Q: The target is an HTH marR-type domain-containing protein: MTRSTLEAAVAANHELFMQTGDRIEAVLTEHGLTPATAQALWAIDPDQAPPSMKTLAGRLYCNAPNLSFVMNQLTDRGLVERSADPADRRSRVVALTDDGRRVRAAVIEATLALTPFARLGDEELRQLVDLLGKALEPAAEGA

The starting nanobody, numbered sequentially along its chain, is: DVQLQASGGGSVQAGGSLRLSCVASQNNVNFFLVGWYRQVPGSQRERVALIILDEIYYAGSVEGRFTISRDNAKNSIYLQMNNLKPEDSAVYYCRAGEGQDYWGQGTQVTVSS

In silico complex, binder last:
Amino acid sequence: MTRSTLEAAVAANHELFMQTGDRIEAVLTEHGLTPATAQALWAIDPDQAPPSMKTLAGRLYCNAPNLSFVMNQLTDRGLVERSADPADRRSRVVALTDDGRRVRAAVIEATLALTPFARLGDEELRQLVDLLGKALEPAAEGA
Amino acid sequence: DVQLQASGGGSVQAGGSLRLSCVASQNNVNFFLVGWYRQVPGSQRERVALIILDEIYYAGSVEGRFTISRDNAKNSIYLQMNNLKPEDSAVYYCRAGEGQDYWGQGTQVTVSS
């Protein structure tokens, strides 16, 4: 792979991200969301045990103050609730409210409908996910 | 913080079967990706099987013989290994990723001819 091919991949990935953000903007605005609060909402899986704040910070690649700010916005809108972890009273977990589940589903649905990836067929998407999975493998061995 | 505990390795004759398990310390997390990797001394760790959301991928050398699965309610990832061959001998590591990568400590699989 030449330097220009790698640069093209970086540029294409950035363009896909920017176009997706642009195309879902109206849905986010309808629900009073920003890109940051939408990403946080998406990161909370309603079919799983509520994650801790520490887990969410890792998922979102953000520091504790930024995460707290985002969670306060979601709480103020009635989309999430924070509570003590029943297994560890020193930590807090974050759960979706009923409205949080509904809004999260709407954001995901809009993203899947509007993403430029939706132009690709099933076989192409499978190949893409395999390549992205390879790119996401860590370079170093062992934990 | 998430810790992964791998188990189920052992010694088996060629043609045999083993089932590897990997249990996450944090309850009921739906990792973006989960996988099994293997390593023999002196080689790089190689992918054996990977789940990204609901898409499953296998290395060509194990396809048709190995099956990866997950049980989110039990916080567990499994690798069913059938028709084992001596070249499958390795330390097997589970992996889970959700913003950062977590790895199990490894479980030894030894297949004798």
């Amino acid at each position: 792979m030449t330097r220009s091919t790698l640069e093209a991949a970086v540029a294409a990935n950035h363009e896909l991200f920017m176009q997706t953000g642009d195309r879902i903007e109206a849905v986010l605005t309808e629900h009073g969301l920003t890109p940051a609060t939408a990403q946080a909402l998406w990161a909370i899986d309603p079919d799983q045990a509520p994650p801790s704040m520490k887990t969410l910070a890792g998922r979102l690649y953000c520091n504790a103050p930024n995460l707290s700010f985002v969670m306060n916005q979601l709480t103020d809108r009635g989309l999430v609730e924070r509570s003590a972890d029943p297994a560890d009273r020193r930590s807090r977990v974050v759960a979706l409210t009923d409205d949080g589940r509904r809004v999260r589903a709407a954001v995901i649905e809009a993203t899947l409908a509007l993403t430029p990836f939706a132009r690709l067929g099933d076989e192409e998407l499978r190949q893409l996910v395999d390549l992205l999975g390879k790119a996401l493998e860590p370079a170093a061995e062992g934990a | 913080d998430v810790q992964l505990q791998a188990s189920g390795g052992g010694s088996v004759q060629a043609g045999g079967s083993l089932r590897l398990s990997c249990v996450a310390s944090q309850n009921n997390v739906n990792f973006f990706l989960v996988g099994w990797y293997r390593q023999v001394p002196g080689s790089q760790r190689e992918r054996v099987a990977l789940i990204i959301l609901d898409e499953i991928y296998y290395a060509g050398s194990v396809e048709g013989r190995f099956t990866i699965s997950r049980d989110n309610a039990k916080n567990s990832i499994y690798l069913q290994m059938n028709n084992l061959k001596p070249e499958d001998s390795a330390v097997y590591y589970c992996r889970a990723g959700e913003g950062q990568d977590y790895w199990g400590q490894g479980t030894q699989v030894t297949v004798s001819s």

A: All structures and changes in binding described here are computed predictions, unconfirmed by measurement.

Q: The first mutant has leucine in place of Glu55 and glycine in place of Tyr57, in the binder's CDR2. Glu55 forms a salt bridge with target Arg126. Tyr57 hydrogen-bonds to that arginine's backbone and lies against target Arg126, Val129 and Asp130. What happens?

A: It underperforms the starting design in silico by a wide margin, with no reliable binding pose. Removing both a charge pair and a broad ring probably leaves little to hold this helix.

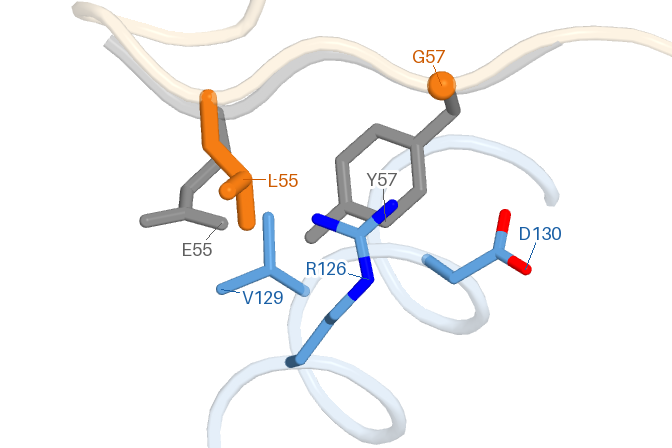
Leucine and glycine in place of Glu55 and Tyr57, overlaid on the earlier pose near target Arg126, Val129 and Asp130, with old side chains gray, new ones orange and target residues blue. Each close-up shows one of several predicted models, with close polar atoms joined by dashes; the text goes by what most predictions agree on, which may be fewer bonds.

Q: What about methionine in place of Ile52 in CDR2, with isoleucine in place of Asp101 in CDR3? Ile52 rests on target Val129, while Asp101 grazes target Leu136 and Pro138.

A: In silico, this underperforms badly. No dependable pose emerges, so contacts cannot show which change is responsible.

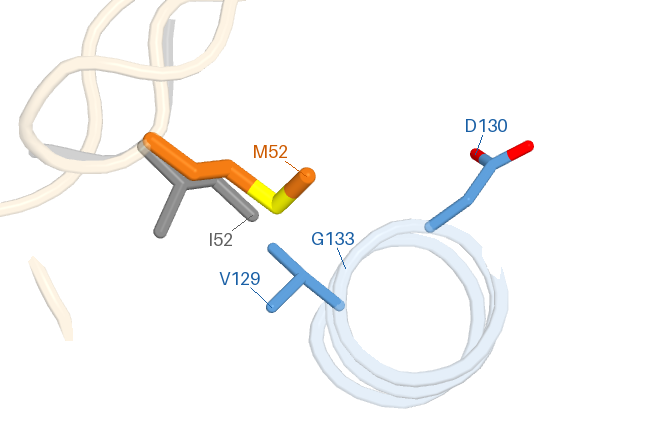
Methionine in place of Ile52, overlaid on the earlier pose near target Val129, Asp130 and Gly133.

Q: And isoleucine in place of Phe32, a CDR1 residue that just reaches target Leu136?

A: The mutant underperforms in silico, and its placement is uncertain. So light a contact hardly explains that, though the ring might also support the binder's own loops.

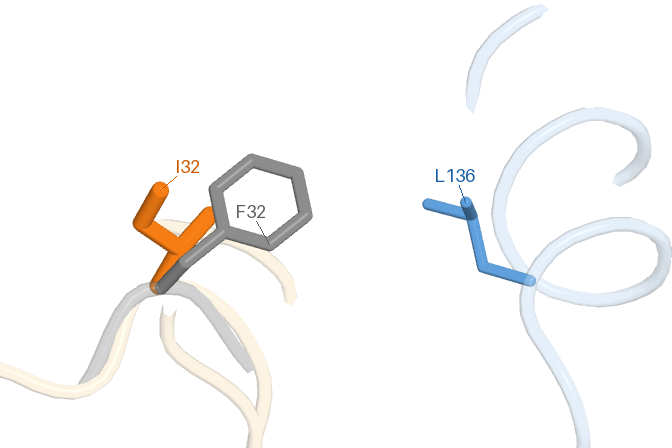
Isoleucine in place of Phe32, near target Leu136.

Q: Next comes tryptophan in place of Gln26, which hydrogen-bonds from CDR1 to target Thr55, with phenylalanine in place of Tyr57, the ring on the target's Arg126 helix.

A: The pair outperforms the start in silico and becomes the running best. Trp26 only brushes Thr55, while Phe57 gives up the hydrogen bond but still covers target Arg126, Val129 and Asp130. The hydroxyl therefore looks dispensable, although neither change can be credited alone.

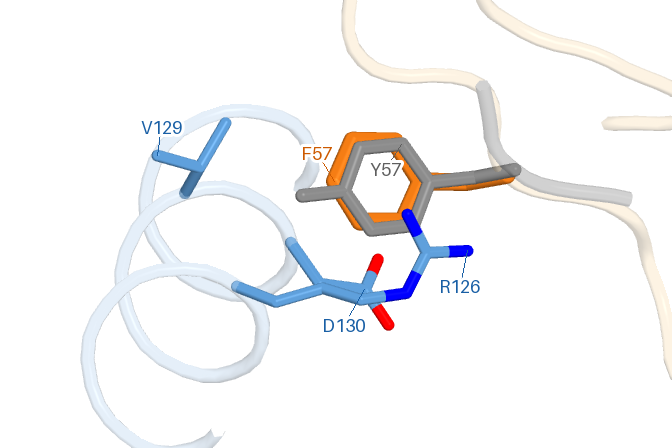
Phenylalanine in place of Tyr57, beside target Arg126, Val129 and Asp130.

Q: From there, what of serine in place of Asn30 and glutamine in place of Phe57? Asn30, in CDR1, hydrogen-bonds to target Asp45 and lies against target Gln48; Phe57 covers the three helix residues.

A: That mutant underperforms in silico. Ser30 merely skims target Arg59, and Gln57 touches target Asp130 and hydrogen-bonds to the backbone of target Val129. Binder Asn28 gains contact with target Pro51, but binder Arg47 and Glu55 lose their salt bridges to target Asp130 and Arg126, and binder Tyr37 leaves target Glu137. These losses likely outweigh the gains.

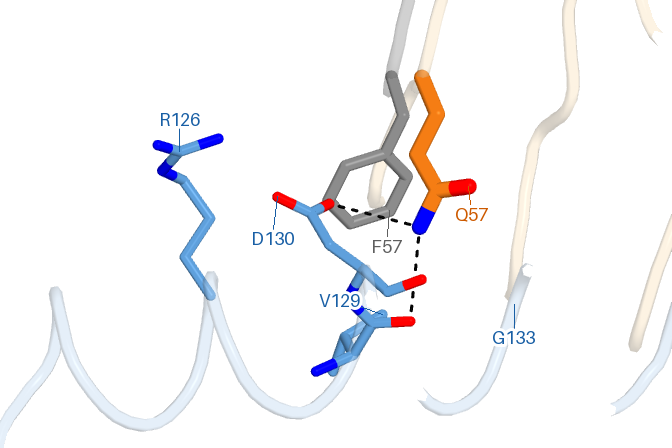
Glutamine in place of Phe57, with target Arg126, Val129, Asp130 and Gly133.

Q: In CDR3, Arg95 hydrogen-bonds to the backbone of target Leu136. How does tyrosine in place of Arg95 fare?

A: It draws level with the running best in silico and is not kept. The pose shifts: Tyr95 settles against target Pro138, while binder Tyr37 hydrogen-bonds to target Glu137 and binder Leu50 also meets that glutamate. The new contacts seem to offset the lost bond.

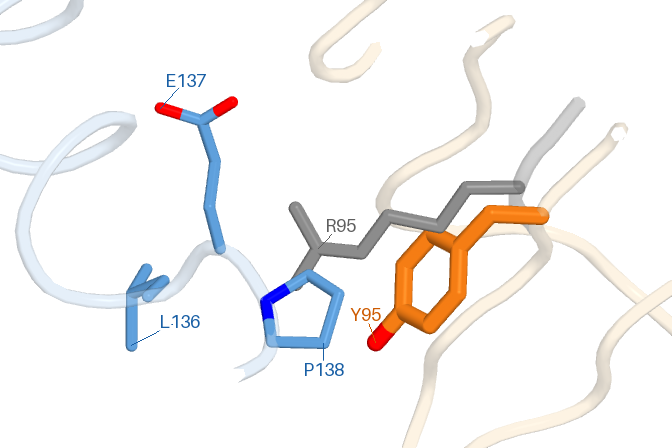
Tyrosine in place of Arg95, near target Leu136, Glu137 and Pro138.

Q: Suppose CDR2 takes tryptophan in place of Leu50, which sits on target Gly133, and tyrosine in place of Glu55, the partner of target Arg126.

A: This underperforms heavily in silico and yields no trustworthy pose. Glycine lets a helix approach closely, so tryptophan may crowd it, and tyrosine cannot form the salt bridge. Either could be the cause.

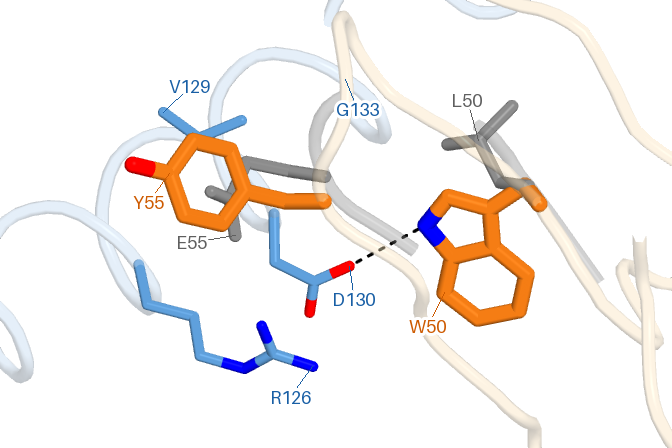
Tyrosine and tryptophan in place of Glu55 and Leu50, with target Arg126, Val129, Asp130 and Gly133.

Q: What does isoleucine in place of Phe57 do, given that the ring spans target Arg126, Val129 and Asp130?

A: In silico it underperforms by a large margin. Ile57 still meets Val129 and Asp130 but misses Arg126, and binder Ile56 loses its backbone hydrogen bond to that arginine. Greasiness alone appears insufficient; a flat ring's reach probably steadies this edge of the interface.

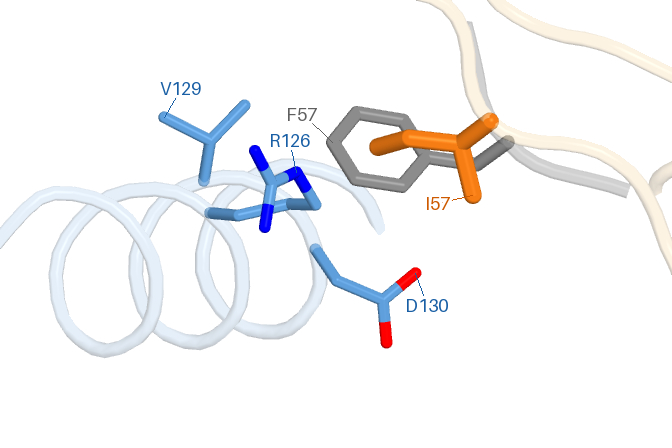
Isoleucine in place of Phe57, beside target Arg126, Val129 and Asp130.

Q: Glu98 in CDR3 forms a salt bridge with target Arg59. What about glutamine in place of Glu98?

A: The mutant matches the running best in silico and is set aside. Gln98 lies against Arg59 without a charge pair, suggesting the salt bridge adds little.

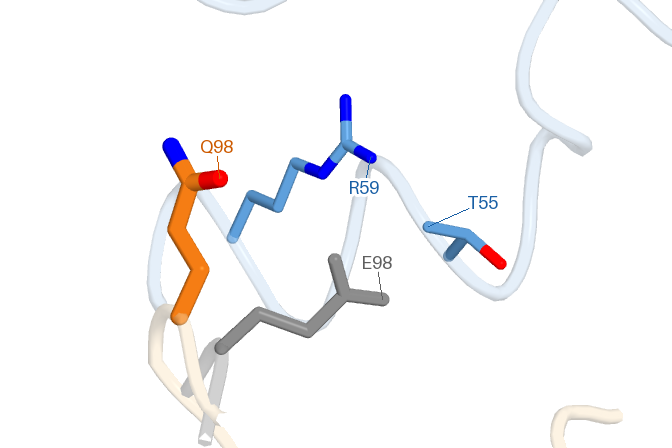
Glutamine in place of Glu98, near target Thr55 and Arg59.

Q: And tyrosine in place of Glu98, the same partner of target Arg59?

A: This one outperforms in silico and takes over as the running best. Tyr98 rests against Arg59. An aromatic face suits arginine's flat, charged end and plausibly covers more of it than glutamate or glutamine does.

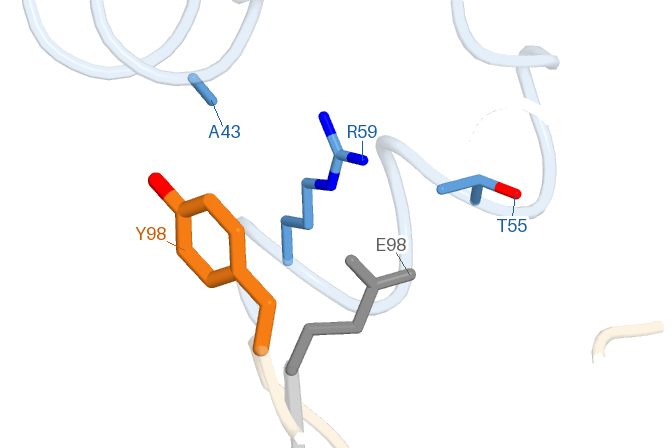
Tyrosine in place of Glu98, with target Ala43, Thr55 and Arg59.

Q: Asp101 in CDR3 makes only glancing contact with target Leu136 and Pro138. What follows from serine in place of Asp101?

A: Performance in silico is about unchanged, so Asp101 stays. Ser101 has no lasting target contact; binder Arg95 gains one with target Pro138, and binder Asn30 stops nestling against target Asp45. Position 101 seems peripheral.

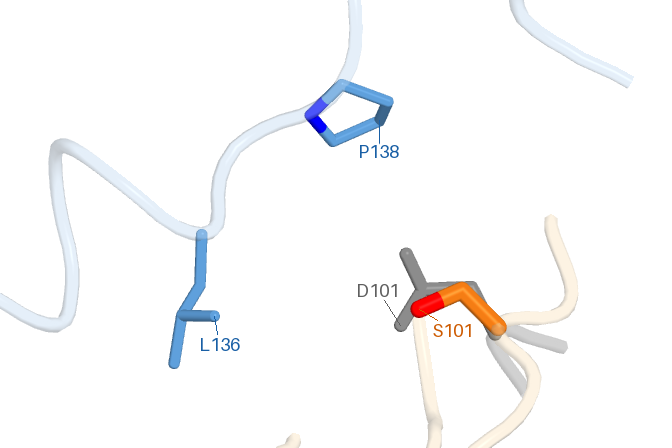
Serine in place of Asp101, near target Leu136 and Pro138.

Q: Now take glutamine in place of Trp26 and proline in place of Val29, both in CDR1. Trp26 here brushes target Ala49, and Val29 grazes target Gln48 and Arg59.

A: The mutant ties in silico, and neither change is retained. Gln26 holds no steady contact, and Pro29 lightly touches target Gln48, Thr55 and Arg59. Binder Asn28 leaves target Ala49, while binder Gln44 meets target Ala143. Trp26 may contribute little, unless the proline masks its loss.

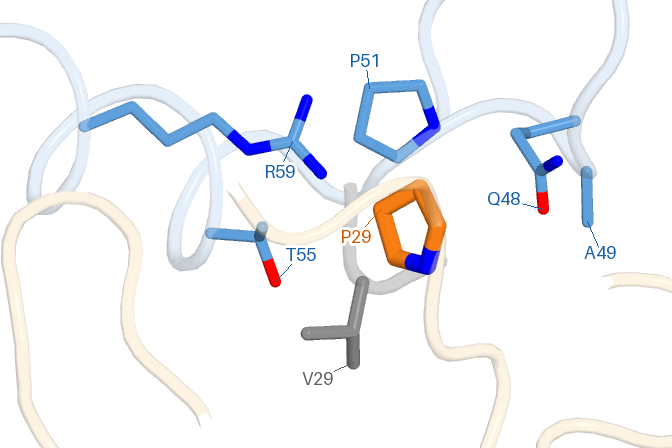
Proline in place of Val29, with target Gln48, Ala49, Pro51, Thr55 and Arg59.

Q: What about arginine in place of Tyr98, the ring against target Arg59?

A: It underperforms sharply in silico. Arg98 still lies against Arg59, bringing two positive charges together. Repulsion is the likely reason, since acidic and neutral residues both do better here, and a new hydrogen bond from binder Asn28 to the backbone of target Pro50 does not compensate.

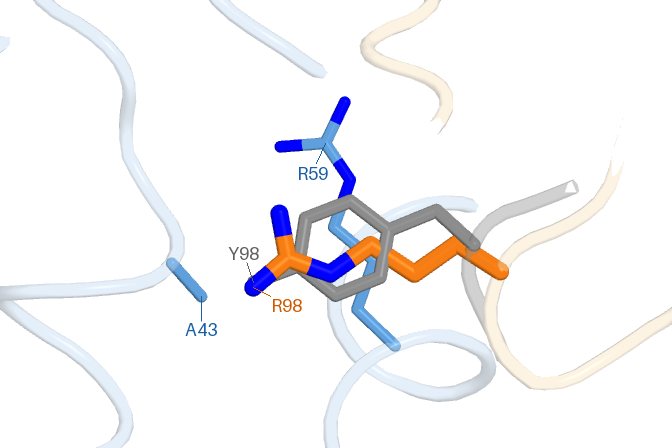
Arginine in place of Tyr98, near target Ala43 and Arg59.

Q: Consider aspartate in place of Ile56 in CDR2, with asparagine in place of Gly99 in CDR3. Both old residues hydrogen-bond through their backbones, Ile56 to target Arg126 and Gly99 to target Tyr61.

A: Together they underperform greatly in silico. Asp56 keeps its bond. Asn99 instead bonds to the backbone of target Gly58 and presses against that glycine and Tyr61. The CDR3 loop may need glycine's flexibility, or aspartate may unsettle CDR2; the contacts do not decide it.

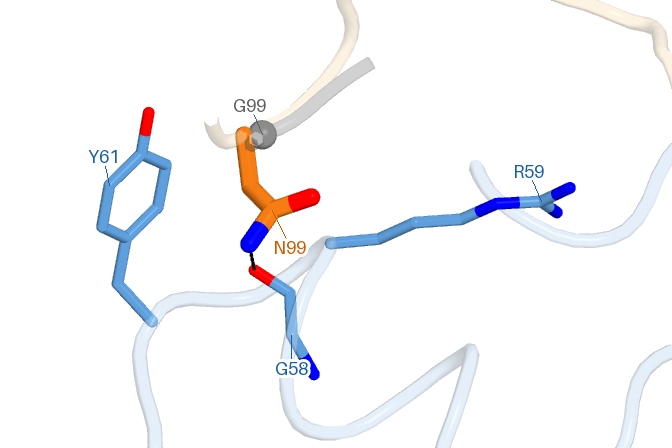
Asparagine in place of Gly99, with target Gly58, Arg59 and Tyr61.

Q: How about tryptophan in place of Ile56 alone, where the backbone bonds to target Arg126?

A: In silico, the mutant underperforms. Trp56 scarcely reaches Arg126, and the hydrogen bond is gone. The bulky side chain may disturb the backbone's position while offering no useful contact in return.

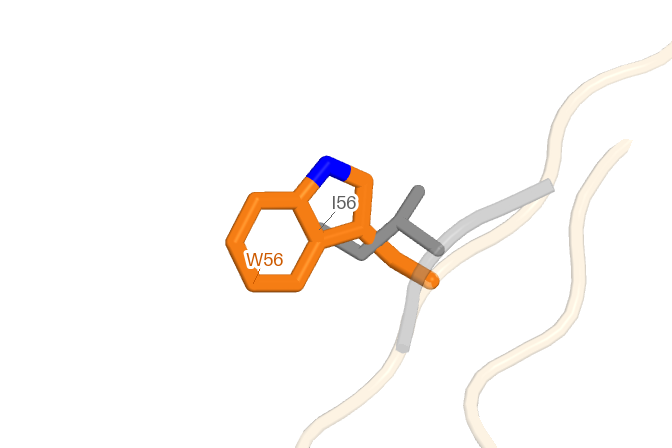
Tryptophan in place of Ile56, with no target residue close enough to be drawn.

Q: And asparagine in place of Val29, which skims target Gln48 and Arg59 from CDR1?

A: It neither outperforms nor underperforms in silico, and Val29 remains. Asn29 just touches Gln48, and binder Asn28 loses contact with target Ala49. This rim of the interface appears tolerant.

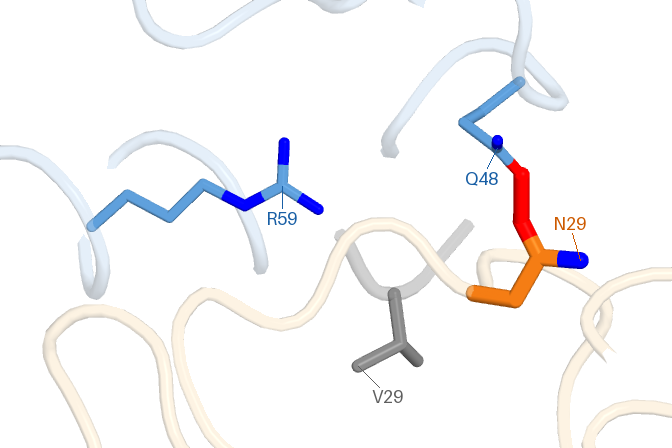
Asparagine in place of Val29, near target Gln48 and Arg59.

Q: What happens with alanine in place of Ile56 and glutamate in place of Phe57? Ile56 supplies the backbone bond to target Arg126, and Phe57 covers target Arg126, Val129 and Asp130.

A: The mutant underperforms severely in silico, without a credible pose. Glutamate removes the ring and could repel Asp130, though the alanine may share the blame.

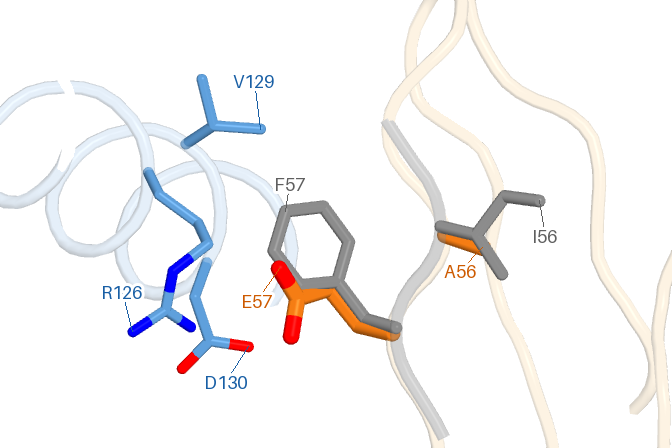
Glutamate and alanine in place of Phe57 and Ile56, with target Arg126, Val129 and Asp130.

Q: Gly97 in CDR3 has no consistent contact with the target. What of lysine in place of Gly97?

A: It outperforms the running best in silico and is carried forward. Lys97 hydrogen-bonds to target Tyr61. Its long side chain probably helps by reaching a partner that glycine cannot.

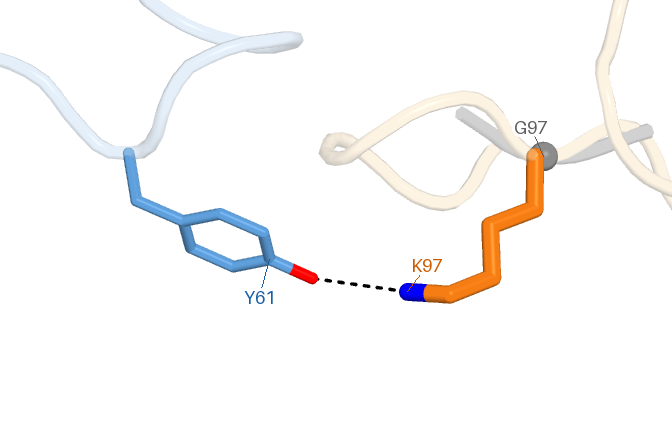
Lysine in place of Gly97, beside target Tyr61.

Q: Which design is best overall?

A: The one carrying Trp26, Phe57, Lys97 and Tyr98. It far outperforms the start in silico, and its interface is predicted with confidence. In that model, Trp26 rests on target Ala87 and Tyr98 also reaches target Ala43.

Its sequence is: DVQLQASGGGSVQAGGSLRLSCVASWNNVNFFLVGWYRQVPGSQRERVALIILDEIFYAGSVEGRFTISRDNAKNSIYLQMNNLKPEDSAVYYCRAKYGQDYWGQGTQVTVSS

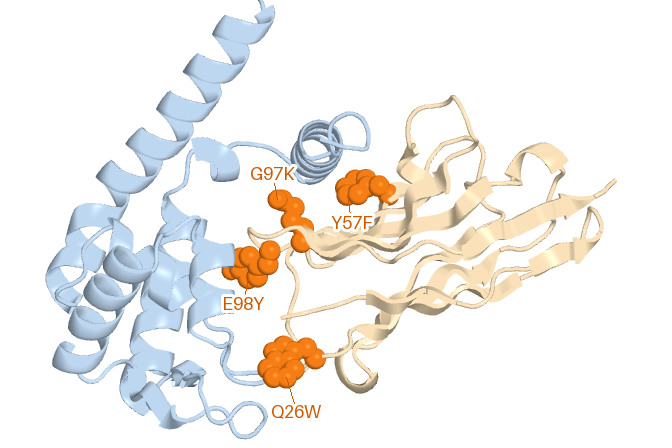
The whole final complex, with the target pale blue, the binder pale orange and side chains that differ from the start as orange spheres.

Q: What does this target want from a binder?

A: The predictions favor a close fit to two regions. Along the target helix from Arg126 to Leu136, they favor an aromatic ring at binder position 57, Ile56 with its backbone hydrogen bond, and Phe32 near target Leu136. The best model also has binder Leu50 and Ile52 on target Gly133 and Val129, and salt bridges from binder Glu55 to target Arg126 and from binder Arg47 to target Asp130 and Glu137. Their individual value is less certain, because none is changed alone.

Around target Arg59 and Tyr61, the predictions favor tyrosine at binder position 98 and lysine, a long hydrogen-bond donor, at 97. Binder Gly99 and Asn30 keep hydrogen bonds to target Tyr61 and Asp45, while binder positions 29, 95 and 101 tolerate the replacements tried.

They disfavor a positive charge at binder position 98, a non-aromatic residue at 57, tryptophan at 56 and isoleucine at 32. Combined changes that strip the charge from binder Glu55 are also best avoided.